# A nanobody against an OmpR family response regulator

The target is a DNA-binding response regulator of the OmpR family from Bacteroidota, possibly just one domain of it. The binding site spans strands, neighbouring loops and a helical face.

Target sequence: MSKHRPDMVILDIMLPDGNGLDICNVLKRNIKTHDIPVMMMSANNHLNAVKAKCDAEDFINKPFDLNDFVNRVDKHLLN

Starting nanobody (VHH): QVQLQESGGGLVQPGGSLRLSCTASESLDSILYIGWYRQISGKERELVARIIIGSDSIDYSDSVKGRFTITRDNTKNTVYLQMNSLKRGDTAVYYCNAIDDSGFIMFVIWGQGTQVTVSS

This is the structural model for those sequences.
Amino acid sequence: MSKHRPDMVILDIMLPDGNGLDICNVLKRNIKTHDIPVMMMSANNHLNAVKAKCDAEDFINKPFDLNDFVNRVDKHLLN
Amino acid sequence: QVQLQESGGGLVQPGGSLRLSCTASESLDSILYIGWYRQISGKERELVARIIIGSDSIDYSDSVKGRFTITRDNTKNTVYLQMNSLKRGDTAVYYCNAIDDSGFIMFVIWGQGTQVTVSS
């Protein structure tokens, strides 16, 4: 039985260390994790720079409505 | 990261009731969201009911509204789906799904599923 991995990862770009992009890039470069959907969360003024720097499947501005957030997550899970 | 275990599925006659359980391996305090989904044979998985844990905001799909009720028990790290007035069209594999909020990283996790069969 294979080890359980998440079905999707959601990353805030604004970590205490300052770089959620590094986590996105690690996930996308690893053969065991590159197919896990990644959504990046960012404040509005940073979103375009984030899109250029990692191969995440989706990008969402903060602040967001929680129901809208869950609906967007569902879109990536329910294909 | 959290793991989910569903239970409570089974065979029931039309008009009957079942209660499904989704038990998390960690406290519900770290979970943003738990949703119940189902996959009817030959169809895509669909949302049935969901709860946003922090606000207790609950939504039901139109097909189950008034018949299904979601509740939770924080002391057991469990969310329940009470299914009343079951119809043959409710036959499906039922899955729970969670968003585990670890602060700056959130994980989305599915359970393994539990079969509900409504048949005479």

Numbering is sequential along each chain and follows no antibody scheme. Every structure here is computed, and every gain, loss or tie is an estimate, not a measurement.

At the start, the binder's CDR3 loop runs along the target strand from Asp7 to Asp12, pairing backbone to backbone. CDR1, CDR2 and part of the framework cover the target's helical face, from Leu66 to Leu78. Each step mutates the binder and is compared with the baseline, the best design so far.

## CDR3 and its flanks

Step 1 combines p.Phe104Val and p.Val108Met, for a large predicted loss. In the baseline, Phe104 rests on target Leu15 and Pro16, while Val108 sits among target Met8, Val73 and Leu77. The mutant cannot be placed reliably on the target. Shrinking one hydrophobic side chain and lengthening the other could each be responsible, and neither mutation is kept.

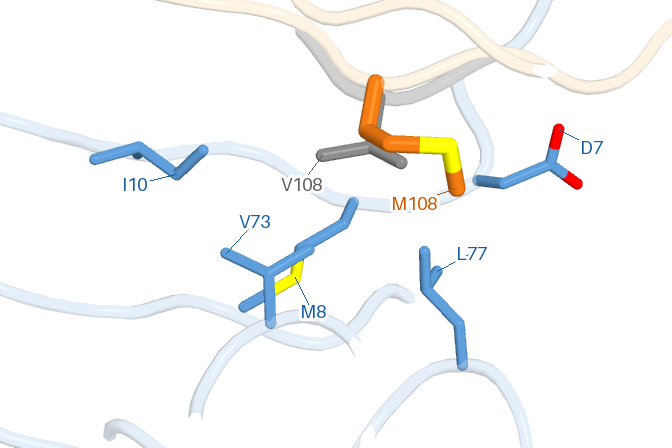
p.Val108Met near target Asp7, Met8, Ile10, Val73 and Leu77, with the old side chain gray, the new one orange and the target blue. Each close-up shows one of several predicted models, with close polar atoms joined by dashes; some don't hold up in repeat predictions, and the text doesn't count them.

Step 2 brings p.Ser30Arg, p.Asp56Gly and p.Ile109Thr, and outperforms in silico, becoming the baseline. Binder positions 30 and 56 make no lasting target contact before or after. Position 109 gives up packing on target Pro6 and only grazes Asp7. These contacts do not explain the gain, and no single mutation can take the credit.

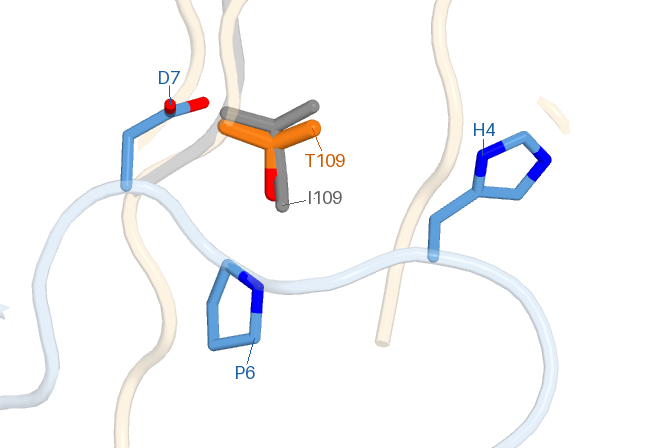
p.Ile109Thr beside target His4, Pro6 and Asp7.

In step 3, p.Ser102Arg is predicted to boost binding and is carried forward. Neither serine nor arginine here touches the target consistently, but binder Ile105 gains packing on target Val9. The effect may be indirect, through the shape of CDR3, or electrostatic, since the target strand carries aspartates.

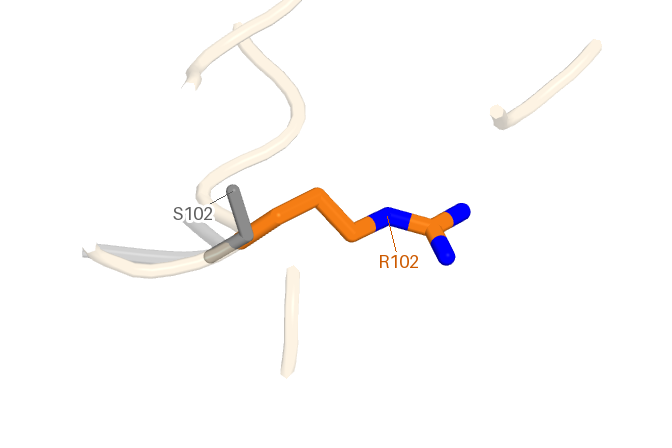
p.Ser102Arg, with no target residue close enough to be drawn.

Step 4 tests p.Val108Tyr, which is far inferior by the score and is dropped. Tyrosine keeps valine's backbone bonds and packing partners, and even adds a hydrogen bond to target Asp74. Binder Trp110, however, loses its packing on target Leu77. The ring probably crowds the space between strand and helix, a cost that the added bond does not repay.

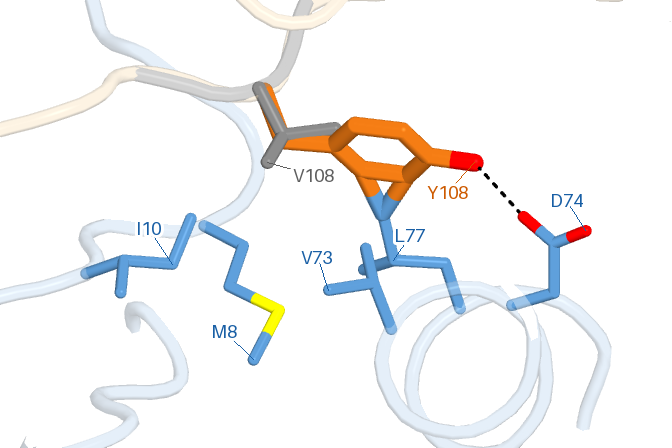
p.Val108Tyr among target Met8, Ile10, Val73, Asp74 and Leu77.

With p.Asp59Trp, p.Gly103Ser and p.Phe104Asn, step 5 underperforms badly in silico and is discarded. Position 59 stays clear of the target, and position 103 loses a light touch on target Met41. Asn104 still meets target Leu15 and Pro16 but lacks the backbone bond to Asp12, suggesting that the strand pairing frays. Binder Arg50 and Trp110 also lose contacts with target Asn71 and Leu78, respectively.

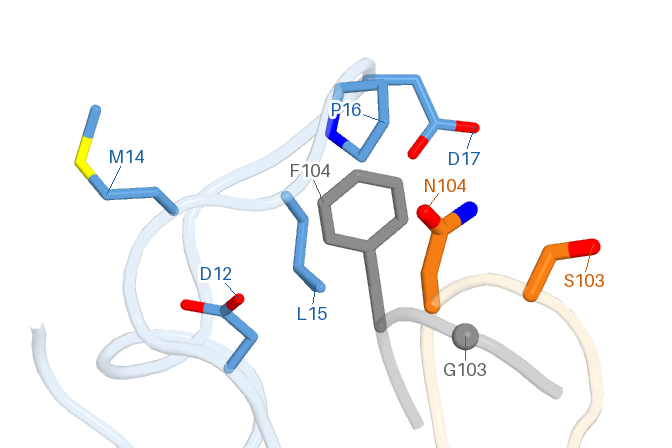
p.Phe104Asn and p.Gly103Ser near target Asp12, Met14, Leu15 and Pro16.

Step 6 pairs p.Leu32Tyr with p.Asn97His; the predicted loss is large, and the baseline stands. Leu32 in CDR1 packs against target Leu66, which tyrosine only brushes, and His97 loses asparagine's faint contact with target Leu77. Binder Arg50 loses its bond to target Asn71, although CDR3 gains some packing. Either ring may fit poorly.

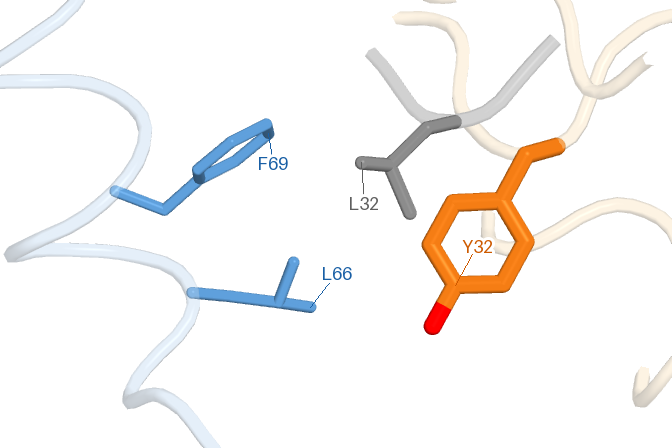
p.Leu32Tyr next to target Leu66 and Phe69.

## The strand and the loops at its ends

Step 7, p.Thr109Asn, is a tie by the score, so threonine stays. Threonine skims target Asp7, and asparagine skims Arg5, Pro6 and Asp7. Such a peripheral position seems indifferent to which small polar residue it holds.

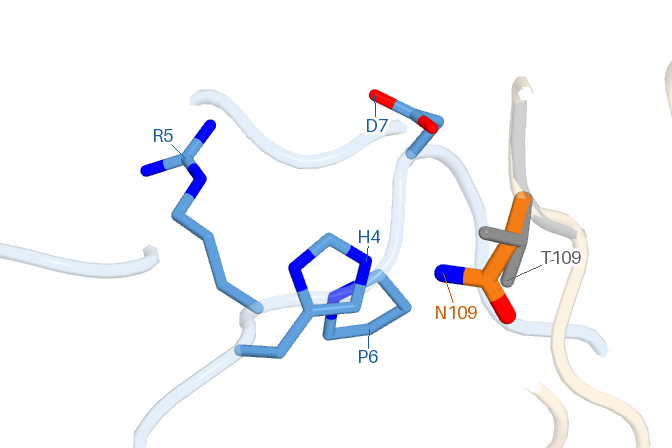
p.Thr109Asn beside target His4, Arg5, Pro6 and Asp7.

Step 8 introduces p.Asn97Ile, p.Phe104Tyr and p.Thr109Asp, which together are predicted to diminish binding and are not kept. Ile97 packs more closely on target Leu77, and Tyr104 preserves phenylalanine's contacts. Asp109 lies near target Asp7, where like charges may repel. Despite new contacts elsewhere, binder Gln1 lets go of target His4 and Pro6, and binder Arg45 of target Leu78.

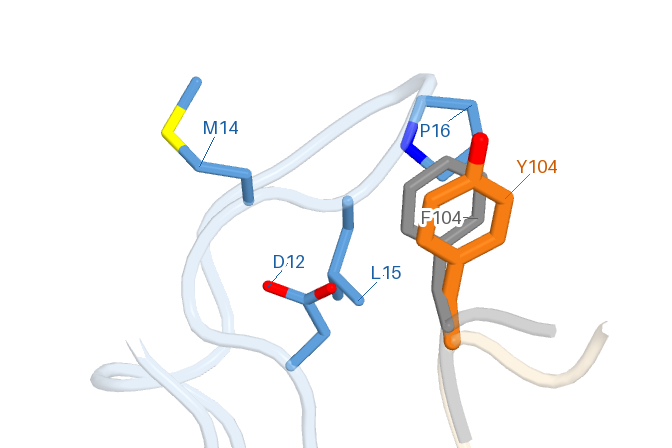
p.Phe104Tyr near target Asp12, Met14, Leu15 and Pro16.

Step 9 combines p.Asn97Tyr and p.Val108Met and is rejected as far inferior by the score. No dependable binding arrangement emerges. Both original side chains lie by target Leu77, so enlarging them together may overfill that region. Met108 has appeared in another large predicted loss, but again it is not tested alone.

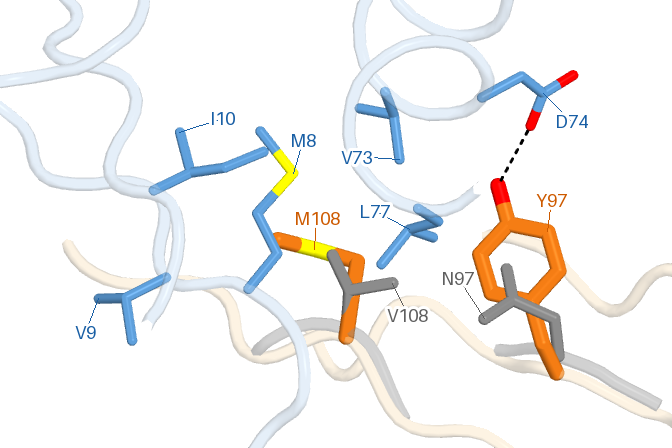
p.Val108Met and p.Asn97Tyr near target Met8, Ile10, Val73, Asp74 and Leu77.

In step 10, p.Gly103Asn and p.Thr109Ala give a large predicted loss and are set aside. Ala109 grazes target Asp7 as threonine does, while position 103 loses its slight contact with target Met41. So small a change explains little. Glycine allows backbone angles that most residues disfavor, and CDR3 may need these at 103, which would also fit step 5.

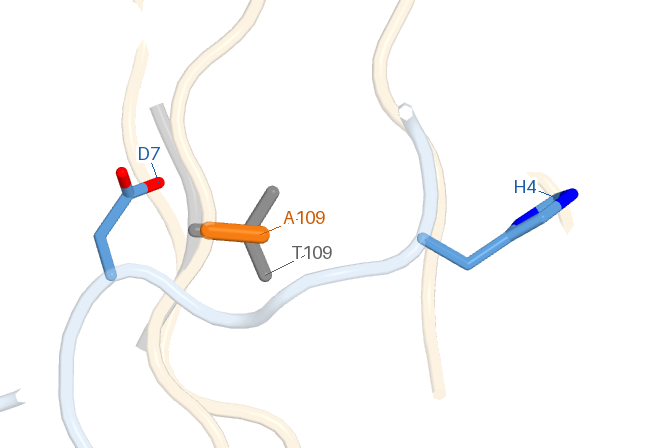
p.Thr109Ala beside target His4 and Asp7.

Step 11 makes p.Ile99Glu and p.Phe107Tyr, and falls far below the baseline in silico, so both are dropped. In the baseline, Ile99 contacts target Val73, and Phe107 covers target Pro6 and Val9. The model finds no convincing placement for the mutant. Both mutations add polarity against nonpolar surfaces, and burying glutamate's charge is plausibly the greater cost.

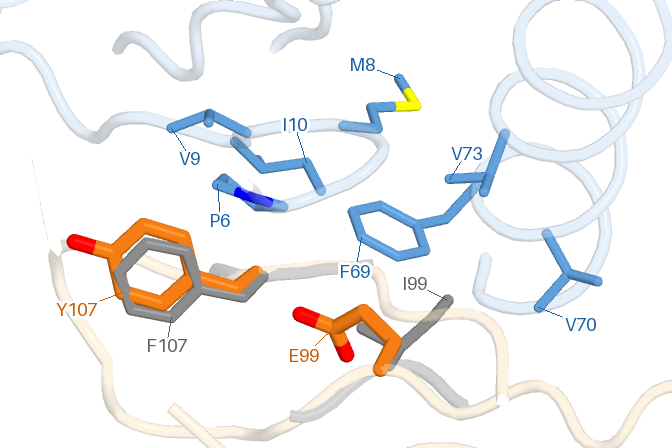
p.Phe107Tyr and p.Ile99Glu near target Pro6, Val9, Phe69 and Val73.

## The helical face

Step 12, p.Tyr33Phe, leaves predicted binding about level and is not adopted. The ring still packs on target Val70 and now reaches Phe69, while binder Ile52 leaves target Leu66 and binder Arg50 loses its bond to target Asn71. The hydroxyl appears dispensable.

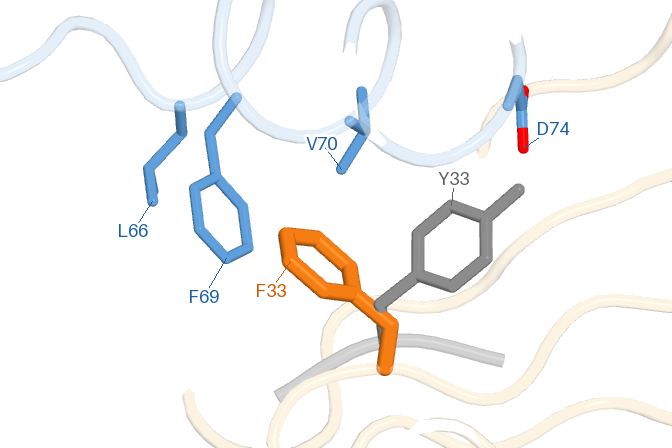
p.Tyr33Phe near target Leu66, Phe69, Val70 and Asp74.

Step 13 joins p.Tyr33Val with p.Ile52Phe and is superior by the score, making it the new baseline. Val33 retains contact with target Val70, and Phe52 covers both Leu66 and Val70, where isoleucine reaches only Leu66. Binder Ile99 gains target Phe69, though hydrogen bonds to target His4 and Asn71 disappear. The smaller residue at 33 may make room for the ring at 52, but their contributions cannot be separated.

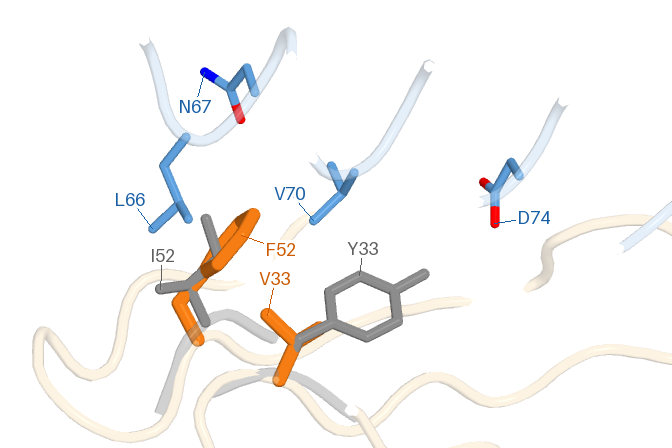
p.Ile52Phe and p.Tyr33Val near target Leu66, Asn67, Val70 and Asp74.

Step 14 applies p.Val33Trp, p.Arg50Ser and p.Phe104Tyr; it underperforms in silico and is not retained. Trp33 still meets target Val70, and Tyr104 keeps phenylalanine's contacts while adding packing on target Asp12. Ser50 is too short to replace arginine, which packs on target Val70 and forms a salt bridge with Asp74. Losing that charge pair is a plausible cause, though binder Arg45 and Trp110 also slip off target Leu78.

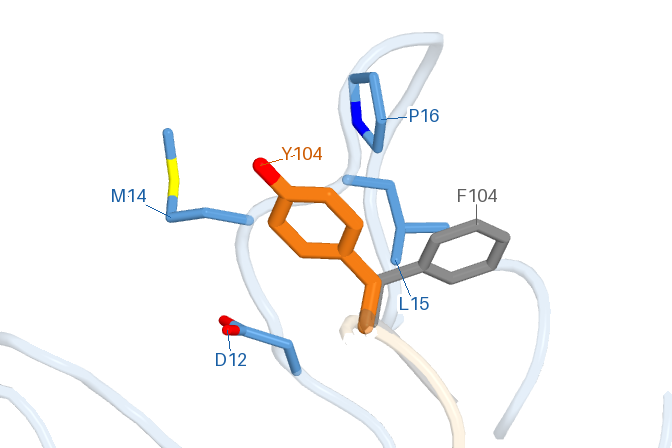
p.Phe104Tyr beside target Asp12, Met14, Leu15 and Pro16.

## Between strand and helix

Step 15, with p.Phe104Leu, p.Ile105Thr and p.Val108Thr, is predicted to diminish binding sharply and is discarded. The complex has no reliable modelled arrangement. In the baseline, Ile105 packs on target Val9 and Leu11, on the other face of the strand from Val108. Threonine resembles these branched residues but brings a hydroxyl, so both faces probably lose hydrophobic packing, just as position 104 loses its ring.

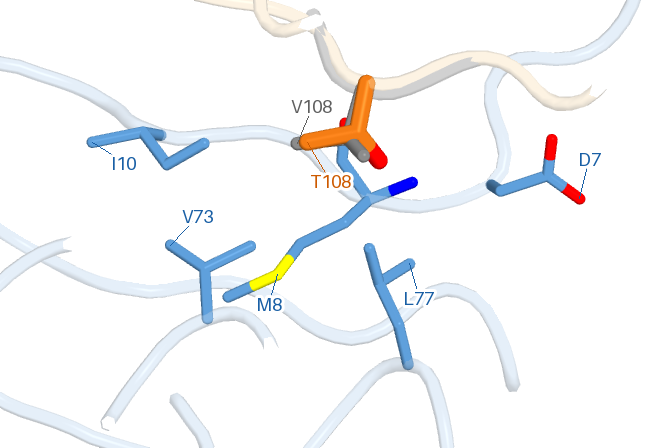
p.Val108Thr among target Asp7, Met8, Ile10, Val73 and Leu77.

Step 16 tries p.Ile99Trp, p.Val108Leu and p.Thr109Tyr, for a large predicted loss that leaves the baseline in place. Trp99 extends to target Met8 and Ile10, and Tyr109 packs on target Arg5 and Pro6. Yet Leu108 loses target Val73, binder Leu32 loses target Phe69, and binder Gln1 loses target Pro6. The added bulk may displace neighbours that already fit.

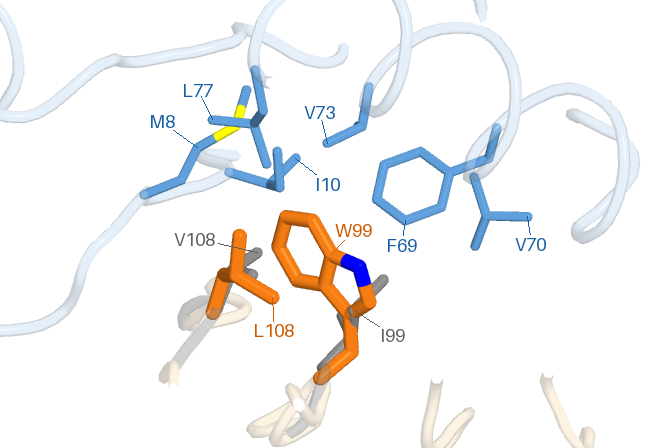
p.Val108Leu and p.Ile99Trp near target Met8, Ile10, Phe69, Val73 and Leu77.

Step 17 combines p.Leu32Ile, p.Asp101Asn and p.Met106Arg; inferior by the score, it is dropped. Arg106 keeps the backbone bond to target Ile10 but loses methionine's packing on Ile10, Met41 and Phe69, a patch probably ill suited to a charge. Ile32 loses target Phe69 and only brushes Leu66. Position 101 makes no stable contact either way.

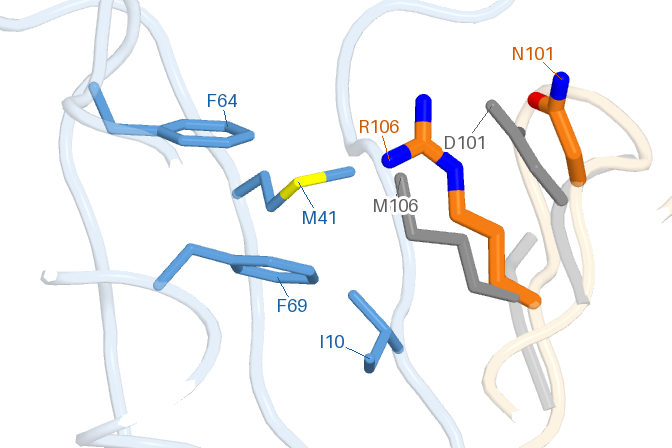
p.Met106Arg and p.Asp101Asn near target Ile10, Met41, Phe64 and Phe69.

In step 18, p.Leu32Lys and p.Thr109Ile produce no clear predicted change, so neither is kept. Lys32 retains target Phe69 and trades Leu66 for Phe64, presumably packing with the hydrocarbon part of its side chain. Ile109 regains target Pro6. Either both mutations are tolerated or their effects cancel.

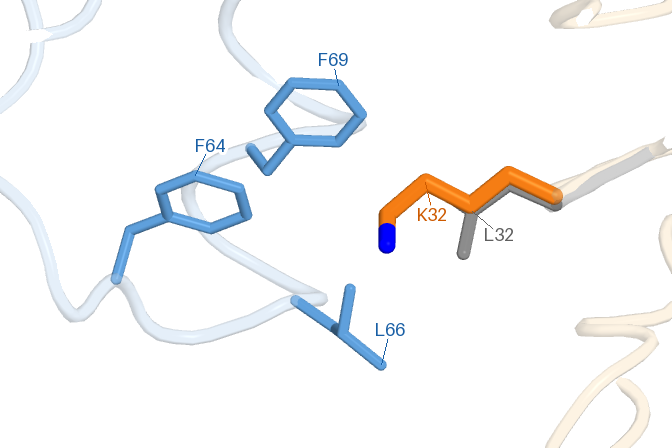
p.Leu32Lys next to target Phe64, Leu66 and Phe69.

Step 19, p.Met106Tyr with p.Thr109Val, matches the baseline in silico without replacing it. Tyr106 preserves the backbone bond and the packing on target Ile10, Met41 and Phe69, and Val109 packs on target Pro6. Unlike arginine, an aromatic ring seems able to stand in for methionine here.

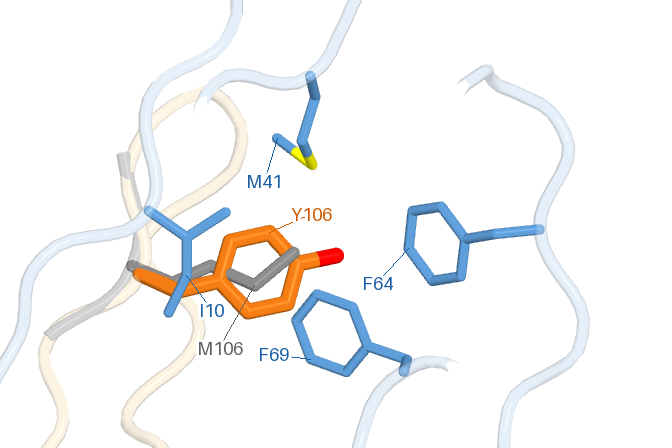
p.Met106Tyr among target Ile10, Met41, Phe64 and Phe69.

## The whole interface

The best design comes from step 13 and carries p.Ser30Arg, p.Tyr33Val, p.Ile52Phe, p.Asp56Gly, p.Ser102Arg and p.Ile109Thr. It is far superior to the start by the score, and its interface is modelled with confidence.

Final sequence: QVQLQESGGGLVQPGGSLRLSCTASESLDRILVIGWYRQISGKERELVARIFIGSGSIDYSDSVKGRFTITRDNTKNTVYLQMNSLKRGDTAVYYCNAIDDRGFIMFVTWGQGTQVTVSS

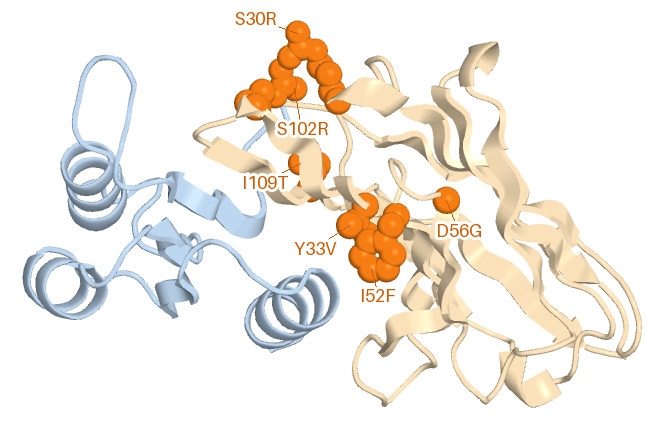
The final complex, with the target pale blue, the binder pale orange and the side chains that differ from the start as orange spheres.

The predictions favor a CDR3 that pairs with the target strand from Asp7 to Asp12 and presents hydrophobic side chains on both faces. On the binder, that means Phe104 on the target loop, Ile105 and Phe107 along the strand, methionine or tyrosine at 106, and compact Val108 between strand and helix, with Ile99 nearby. Arg102 is favored without a direct contact, Gly103 looks worth preserving, and position 109 accepts several side chains.

Against the target's helix, the predictions favor binder Val33 and Phe52 together over target Leu66 and Val70, binder Arg50 opposite target Asp74, and framework Tyr37, Arg45 and Trp110 around target Leu78. They argue against extra bulk at binder position 108 and, less certainly because the mutations come in groups, against rings at 97, charges at 99 or 106, and polar replacements at 104, 105 or 108.